# Reading an antibody interface on a ribbon-helix-helix protein

The target is a ribbon-helix-helix domain-containing protein from Alphaproteobacteria. Its site spans two helices, the loop between them and a stretch near the C-terminus.

Target sequence: MNVKRSLSLAGHRTSLALEPEFWTAAESLAGQRGQSLAAFVLDIDRTRGARNLASAVRVAVLADLTAPQRAVSSS

Starting antibody Fv: VH: EVQLQQSGAELARPGASVKLSCKASGYTFTDFYIQWVKQRPGQGLEWIGAIDADTGKTRYIQNFKGKATLTADKSSSTAYMQLSSLASEDSAVYYCARKGPGSRNYGMAYWGQGTSVTVSS VL: DIVMTQSPASLSMAIGEKVTIRCITSTDIPGSLNWYQQKPGEPPKLLISETSKRLPGVPSRFSSSGYGTDFVFTIENMLSEDVADYYCLQLYRFLRTFGGGTKLEIK

The predicted pose of the binder on its target:
């Protein structure tokens, strides 16, 4: 079930609905990066192109969880 | 240009409290956590905790729970750390720091100049 | 909390020699390790992020690699300006932890 949250993105209120698991993962990823959840979502909003925002956030979370650079050897 | 300007040196007696400041400029203050680091004279670095400047949410390493209290004032773009019940082991330089540029996890790349706290009887 | 075991605690090297510093972590931290340099009276300076990514302006003689729990920082051809303290930092967990540090000196 999706959970709706209101975020301030560049001074404007935006509503976003995600599953609770994705909210938890997004908050964890934002905090791990040292940025607010709103700033994390804004970065995604600015770079998502044609993808809807909810999908872009889910993909960003998925990409982080599966990224090989978390376990990189020297190149 | 991102800058973190810390308050001046503090002299305090045991049992007192001090409040250190970290004024941010050159970016949107609420976009980033402010992290705090302790360094005793001649010793290594200790990560204390961080505050989400947007929500005020704080997290601390266990050793600093009850010792350090982090706050932030959005209107002045300033983060604060209060140290309570001061003892000699609290004598140290304290740094505030922010993550590096971009969306990647670059860790602490922008640092304040440090605030020296000296606790003496 | 993730425990970071950094070795050696101190190291004396001649100019031109290869410096090797190790950081062993108490749990797997895929890619989330930074290296810092600190000179007296200065805040720490971030040299390498994400295990092996040098920040702009950091000389190519500095490098790092590692996988899982075992990470290595290397200075090829040590110069006198490399005399400093060096720290690893894990940021895989929200609660960051530093290694104990390595004091690097000229022999």
């Amino acid at each position: 079930m999706n959970v709706k949250r209101s975020l301030s993105l560049a001074g404007h209120r935006t509503s976003l609905a995600l599953e609770p698991e994705f909210w938890t993962a997004a908050e964890s990823l934002a905090g791990q990066r040292g940025q607010s959840l709103a700033a994390f979502v804004l970065d995604i909003d600015r770079t998502r192109g044609a993808r809807n925002l909810a999908s872009a956030v889910r993909v960003a979370v998925l990409a982080d969880l599966t990224a090989p650079q978390r376990a990189v050897s020297s190149s | 240009e991102v800058q973190l300007q810390q308050s001046g040196a503090e002299l305090a007696r045991p049992g007192a409290s001090v409040k250190l400041s970290c004024k941010a400029s050159g970016y949107t203050f609420t976009d980033f956590y402010i992290q705090w680091v302790k360094q005793r004279p001649g010793q290594g670095l200790e990560w204390i905790g961080a505050i989400d400047a947007d929500t005020g949410k704080t997290r601390y390493i266990q050793n600093f729970k009850g010792k350090a209290t982090l706050t932030a004032d959005k209107s002045s773009s300033t983060a604060y750390m209060q140290l309570s019940s001061l003892a000699s082991e609290d004598s140290a330089v304290y740094y505030c720091a922010r993550k590096g540029p971009g969306s990647r996890n670059y860790g602490m790349a922008y640092w304040g100049q440090g605030t020296s706290v000296t606790v003496s009887s | 909390d993730i425990v970071m075991t950094q070795s050696p605690a101190s190291l004396s090297m001649a100019i031109g020699e290869k410096v090797t510093i190790r950081c062993i972590t108490s749990t797997d931290i895929p890619g989330s390790l930074n290296w810092y340099q600190q000179k007296p009276g200065e805040p720490p300076k971030l040299l390498i992020s994400e295990t092996s990514k040098r920040l702009p302006g950091v000389p190519s003689r500095f490098s790092s690699s590692g996988y899982g729990t075992d990470f290595v920082f290397t200075i090829e051809n040590m110069l006198s300006e490399d005399v400093a303290d060096y720290y690893c930092l894990q940021l895989y967990r929200f609660l960051r932890t530093f290694g104990g540090g390595t004091k690097l000196e000229i022999k």

Every structure and binding outcome here is computed, not measured. Binder residues are labelled heavy or light and numbered sequentially along each chain; all other residues belong to the target. Each variant is built on and compared with the incumbent, the best design so far.

## Around the Gly34 loop

Problem: Light Arg96 packs against Gln32 and hydrogen-bonds to its backbone. Would tyrosine in place of this arginine strengthen the grip?

Solution: No, the predicted grip weakens, and no reliable pose emerges. Tyrosine probably cannot reproduce arginine's flexible reach and multiple hydrogen-bond donors.

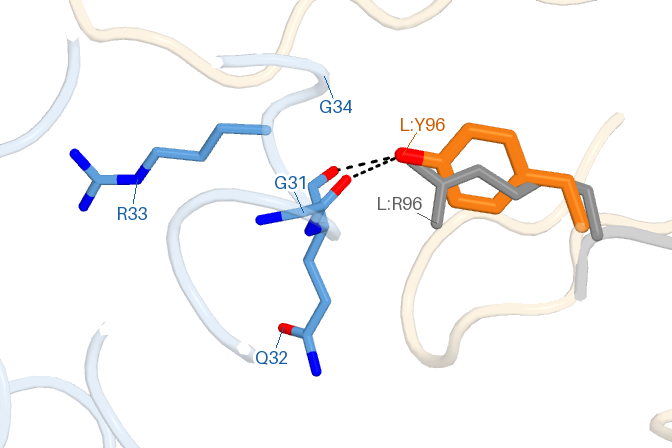
Tyrosine in place of light Arg96 near Gly31 to Gly34, with the old side chain gray, the new orange and the target blue. Here and below, any dashes link polar atoms that lie close in one sampled model; some don't hold up in repeat predictions, and the text doesn't count them.

Problem: Heavy Tyr33 lies against Gly31, Gly34 and Gln35, sharing a backbone hydrogen bond with Gly34; light Leu91 grazes Gln32. Imagine aspartate in place of heavy Tyr33 and valine in place of light Leu91. How would affinity compare?

Solution: Predicted affinity is far lower, and the pose is uncertain. Burying a charge against the loop may be costly, though either mutation could be responsible.

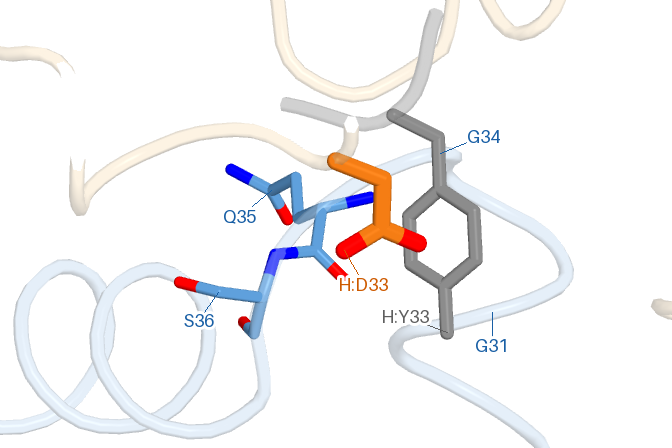
Aspartate in place of heavy Tyr33, beside Gly31, Gly34, Gln35 and Ser36.

Problem: Which way does affinity move with phenylalanine in place of light Leu91, which only brushes Gln32?

Solution: Neither way, by prediction, so the incumbent stays. The ring also just brushes Gln32, while the pose shifts and light Arg96 stops packing there. Extra bulk seems to find little to hold.

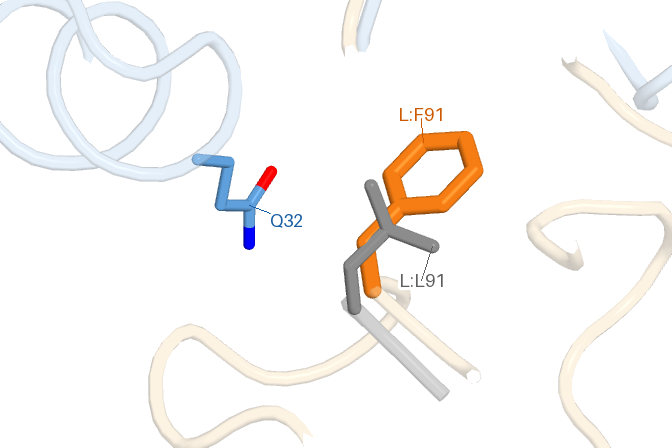
Phenylalanine in place of light Leu91, near Gln32.

Problem: Heavy Lys99, in CDR-H3, rests on Arg33 and Gly34. Is there any benefit from arginine in place of this lysine?

Solution: Yes, a predicted benefit, and this becomes the incumbent. Heavy Arg99 packs on Gly34 and hydrogen-bonds to the Arg33 backbone. Heavy Tyr106 gains a hydrogen bond to Arg33, although light Arg96 loses its Gln32 packing. The guanidinium group probably suits the carbonyls exposed where the helix ends.

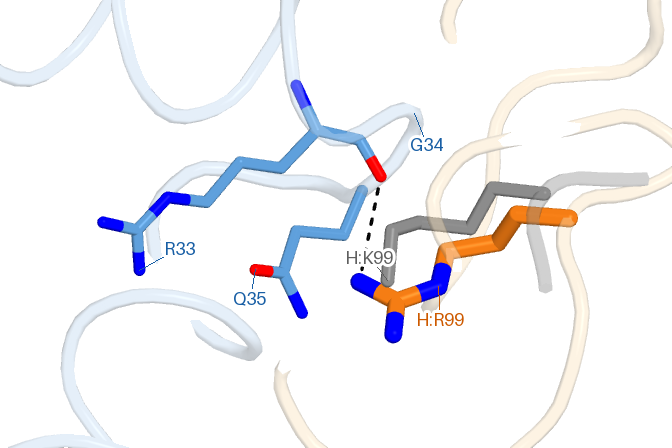
Arginine in place of heavy Lys99, beside Arg33, Gly34 and Gln35.

Problem: Heavy Phe32 packs on Gln35, and heavy Tyr33 covers the Gly34 loop. Keep, cut or indifferent: glycine in place of heavy Phe32 with arginine in place of heavy Tyr33?

Solution: Cut; predicted binding is much worse, with no dependable pose. Glycine may loosen CDR-H1, and arginine again brings charge to the loop, but their effects cannot be separated.

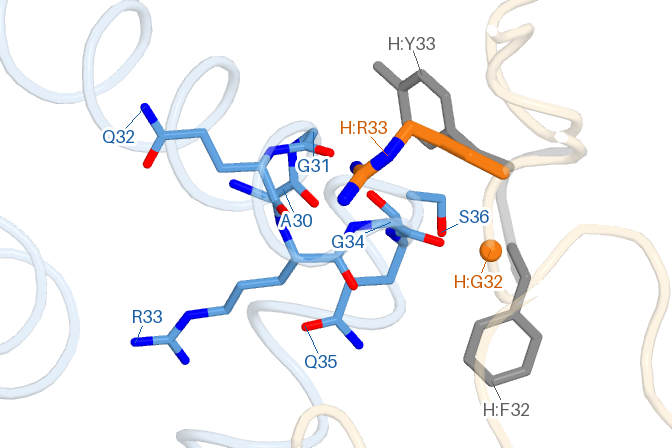
Arginine in place of heavy Tyr33 and glycine in place of heavy Phe32, overlaid on the earlier pose near Ala30 to Ser36.

Problem: Heavy Arg99 bonds to the Arg33 backbone, while heavy Tyr106 packs against and hydrogen-bonds to Arg33. Would glutamine in place of heavy Arg99 and tryptophan in place of heavy Tyr106 tighten binding?

Solution: No, predicted binding weakens sharply, and the antibody cannot be placed with confidence. Shorter, neutral glutamine may miss the backbone, although the pair leaves the cause open.

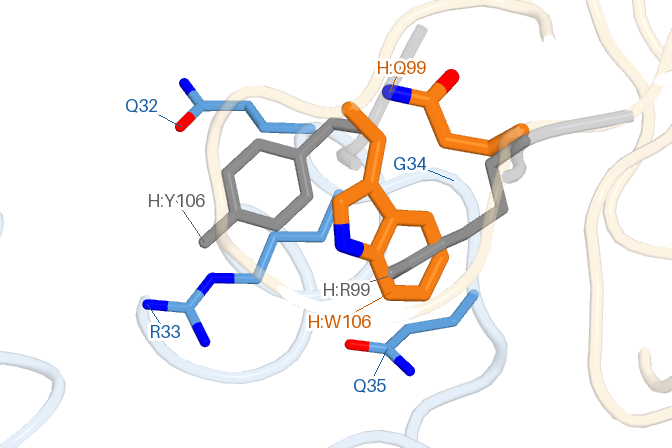
Glutamine in place of heavy Arg99 and tryptophan in place of heavy Tyr106, overlaid on the earlier pose near Gln32 to Gln35.

Problem: Imagine only aspartate in place of heavy Tyr106, which packs and bonds with Arg33. How would affinity compare?

Solution: Modelled affinity is lower. Aspartate might seem a natural partner for Arg33, yet it makes no lasting contact. Reach and a broad ring apparently matter more than opposite charge.

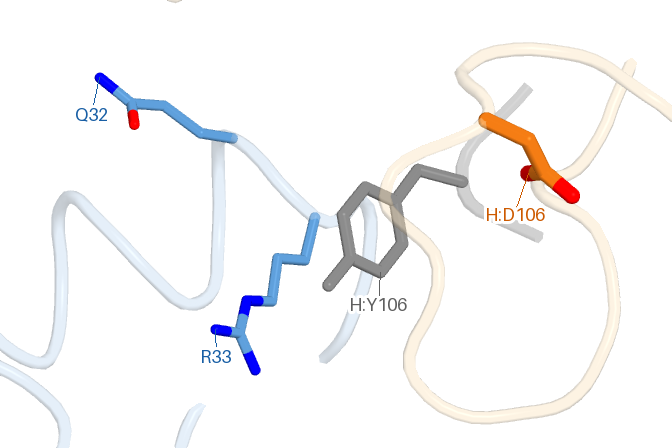
Aspartate in place of heavy Tyr106, near Gln32 and Arg33.

## The flanks of the site

Problem: Light Pro30 touches Arg70, and light Phe94 touches Gly31. Which way does affinity shift with arginine in place of light Pro30 and aspartate in place of light Phe94?

Solution: Upward, by prediction, and both mutations join the incumbent. Light Arg30 bonds to the Ala67 backbone and packs on Gln69; light Asp94 meets Ser28 and Gly31. Heavy Asp52 gains a bond to the Leu37 backbone, and heavy Lys57 a salt bridge with Glu27. These seem to outweigh lost packing on Ser36 and Ala39 and the lost bond from heavy Tyr106. Neither mutation can claim the credit alone.

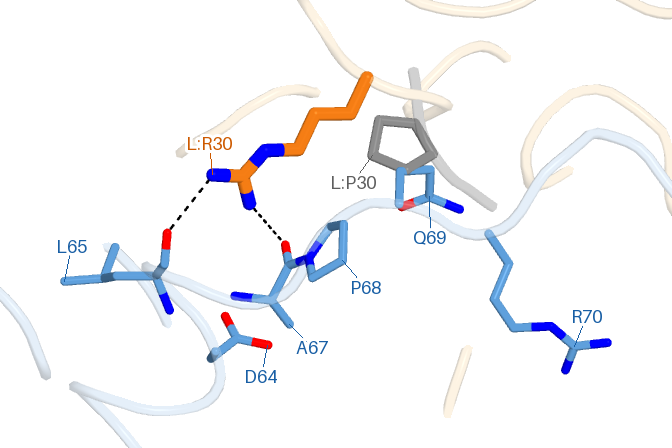
Arginine in place of light Pro30, near Asp64, Ala67, Gln69 and Arg70.

Problem: Heavy Asp52 touches Ser36 and bonds to the Leu37 backbone; heavy Arg99 holds the Arg33 backbone. Is there any benefit from tryptophan in place of heavy Asp52 with proline in place of heavy Arg99?

Solution: None; the pair is a large predicted liability and yields no trustworthy pose. Proline cannot donate a hydrogen bond, and tryptophan may crowd Ser36, so either could be at fault.

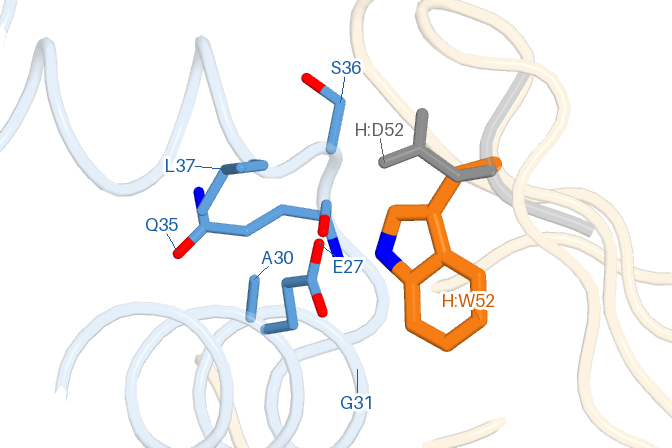
Tryptophan in place of heavy Asp52, overlaid on the earlier pose near Gln35, Ser36 and Leu37.

Problem: Heavy Tyr33 now covers Gly31 and Gly34 to Ser36, while heavy Asp54 skims Ser36 and Ala38. Keep, cut or indifferent: alanine in place of heavy Tyr33 with glutamate in place of heavy Asp54?

Solution: Indifferent; predicted binding is flat, and neither is adopted. Heavy Ala33 retains the packing and backbone bond with Gly34, heavy Glu54 makes only glancing contacts, and heavy Arg59 now packs and bonds at Gly31. The ring appears dispensable here, perhaps because the backbone bond survives and a neighbor compensates.

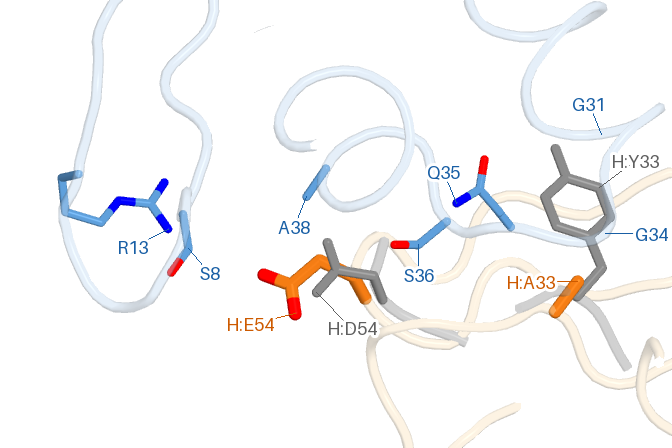
Alanine in place of heavy Tyr33 and glutamate in place of heavy Asp54, with Ser8, Arg13, Gly31, Gly34 to Ser36 and Ala38.

Problem: Heavy Lys57 forms a salt bridge with Glu27. Would aspartate in place of this lysine strengthen the grip?

Solution: No, the modelled grip weakens. Heavy Asp57 has no stable contact, and light Arg30 leaves Gln69. The reversed charge probably turns attraction to Glu27 into repulsion.

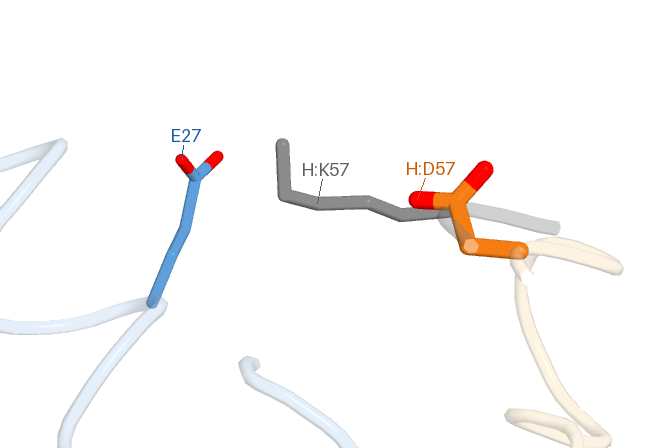
Aspartate in place of heavy Lys57, near Glu27.

Problem: Light Arg93 hydrogen-bonds to Gln32 through its own backbone. Imagine tyrosine in place of this arginine. How would affinity compare?

Solution: Predicted affinity is much lower. Light Tyr93 loses steady contact, and the heavy-chain links to Glu27 and Leu37 vanish, though some earlier contacts return. Even where the bond comes from the backbone, the side chain may help position it.

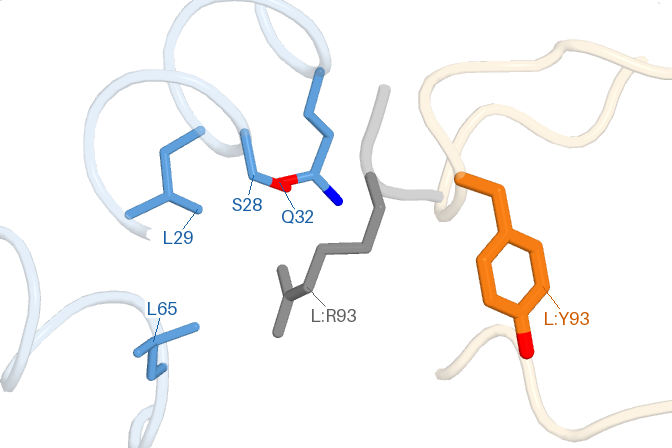
Tyrosine in place of light Arg93, near Ser28, Leu29, Gln32 and Leu65.

Problem: Heavy Asp52 engages Ser36 and Leu37; light Glu50 has no regular contact. Which way does affinity shift with glutamine in place of heavy Asp52 and leucine in place of light Glu50?

Solution: Downward, by prediction. Neither new residue holds the target, and the Glu27 salt bridge and the bond from heavy Thr30 to Ser36 disappear. Aspartate may better suit the backbone amide at this helix start, though the light mutation could contribute.

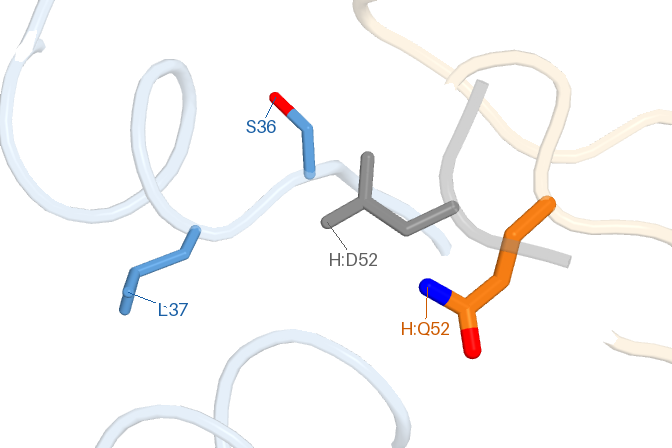
Glutamine in place of heavy Asp52, near Ser36 and Leu37.

## Gln32 and its surroundings

Problem: Heavy Tyr106 now packs on Gln32 and Arg33, and light Ser32 grazes Gln32. Is there any benefit from tryptophan in place of heavy Tyr106 with asparagine in place of light Ser32?

Solution: Yes, a predicted benefit, and both enter the incumbent. Heavy Trp106 preserves the packing, while light Asn32 hydrogen-bonds to Gln32. A broader ring and a longer polar group may both help. Since tryptophan is tolerated here, glutamine at heavy 99 becomes the likelier cause of that earlier pair's loss.

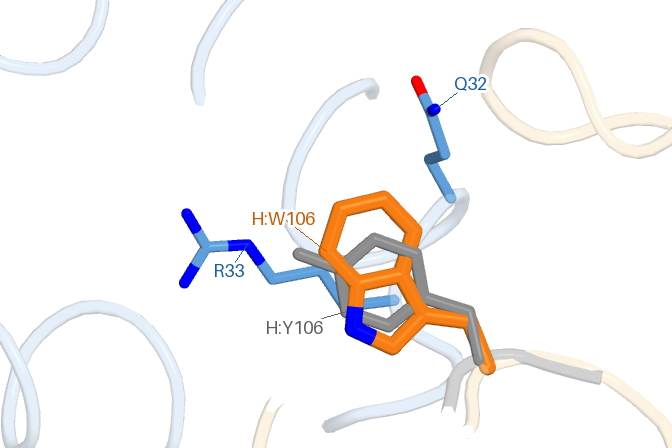
Tryptophan in place of heavy Tyr106, beside Gln32 and Arg33.

Problem: Heavy Arg99 still contacts Gly34 and the Arg33 backbone. Keep, cut or indifferent: tryptophan in place of this arginine?

Solution: Cut; predicted binding worsens greatly, leaving no credible pose. The position appears to need a slender, positively charged donor.

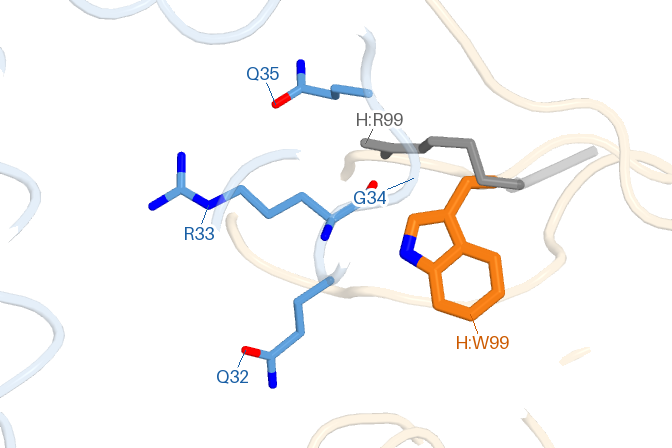
Tryptophan in place of heavy Arg99, near Gln32 to Gln35.

Problem: Neither light Gly31 nor light Ser52 consistently touches the target. Would asparagine in place of the glycine and threonine in place of the serine strengthen binding?

Solution: No, predicted binding stays roughly level, and the incumbent stands. Both remain out of contact, which may explain it. Heavy-chain contacts around Ser36 reshuffle, and heavy Asp52 loses its Leu37 bond without apparent net cost.

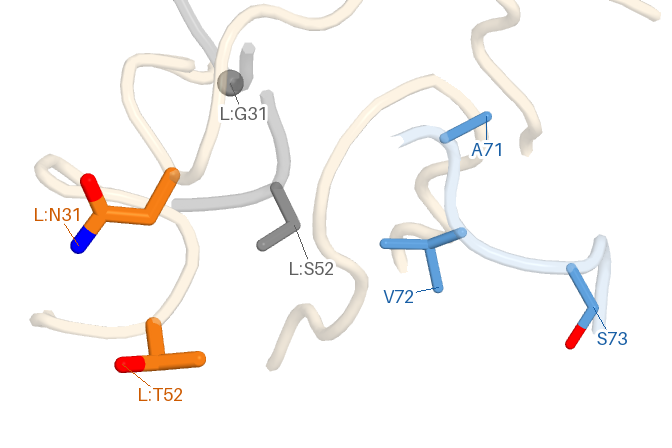
Asparagine in place of light Gly31 and threonine in place of light Ser52, with Ala71, Val72 and Ser73.

Problem: Heavy Asp52 contacts Ser36 and Leu37, and light Asp94 contacts Ser28 and Gly31. Imagine threonine in place of each. How would affinity compare?

Solution: Predicted affinity is lower. Heavy Thr52 keeps only Ser36, while light Thr94 stays on Gly31 and trades Ser28 for the Gln32 backbone. Light Leu91 and light Tyr92 gain bonds to Gln32 as light Arg93 loses its own. The exchange seems unfavorable, but neither mutation is isolated.

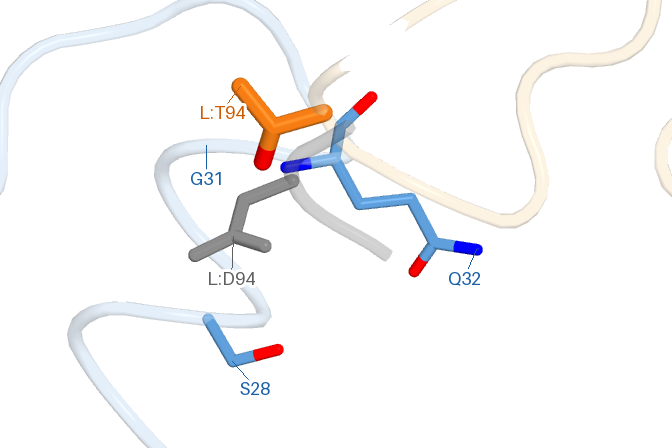
Threonine in place of light Asp94, near Ser28, Gly31 and Gln32.

Problem: Light Arg96 now bonds to the backbones of Gly31 and Gln32; light Ser52 sits clear. Which way does affinity shift with tyrosine in place of light Arg96 and leucine in place of light Ser52?

Solution: Steeply downward, by prediction. Light Leu52 makes no steady contact, light Tyr96 keeps only the Gln32 bond, and light Arg93 releases Gln32. Tyrosine is the likelier cause, since it also lowered predicted binding alone.

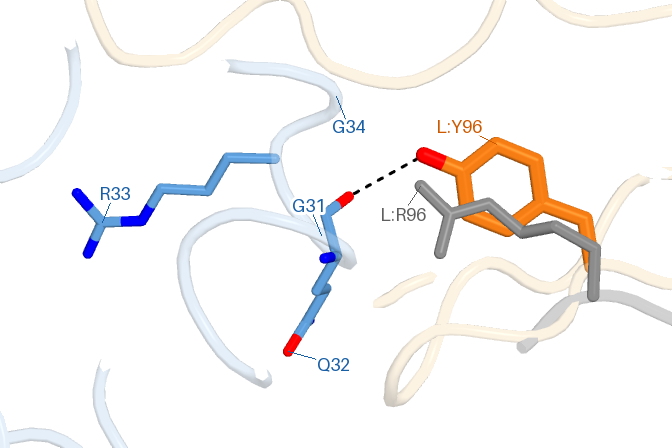
Tyrosine in place of light Arg96, beside Gly31 to Gly34.

## What the target asks of a binder

The best design carries heavy Arg99 and Trp106 with light Arg30, Asn32 and Asp94. Its predicted binding is far better than the start's, with moderate confidence in the interface.

Final sequence: VH: EVQLQQSGAELARPGASVKLSCKASGYTFTDFYIQWVKQRPGQGLEWIGAIDADTGKTRYIQNFKGKATLTADKSSSTAYMQLSSLASEDSAVYYCARRGPGSRNWGMAYWGQGTSVTVSS VL: DIVMTQSPASLSMAIGEKVTIRCITSTDIRGNLNWYQQKPGEPPKLLISETSKRLPGVPSRFSSSGYGTDFVFTIENMLSEDVADYYCLQLYRDLRTFGGGTKLEIK

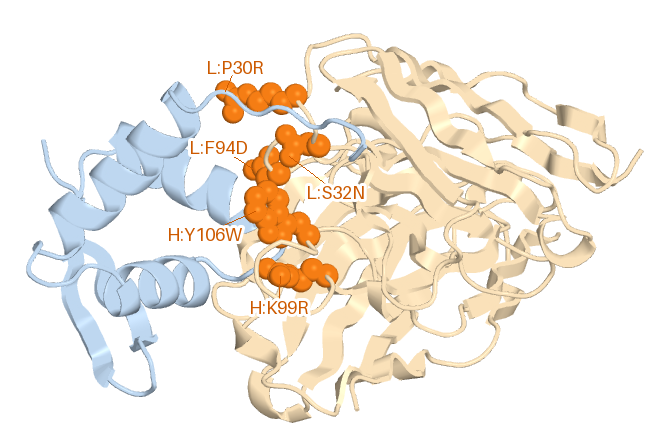
The final complex, target pale blue and binder pale orange, with side chains that differ from the start as orange spheres.

The predictions favor arginines at heavy 99 and light 96 to engage the backbone from Gly31 to Arg33. They also favor light Arg93, which finally bonds to Gln32 and forms a salt bridge with Asp64. Heavy 106 suits a large ring over Gln32 and Arg33, and heavy 57 a positive charge facing Glu27. Heavy 33 supplies a backbone bond to Gly34 with either tyrosine or alanine.

Support for light Asn32 at Gln32, light Arg30 at the Asp64 backbone, light Asp94 at Ser28 and heavy Asp52 at Leu37 comes only from paired mutations.

The predictions argue against aromatic rings at heavy 99, light 93 and light 96, against aspartate at heavy 57 and heavy 106 and, less certainly, against charge at heavy 33.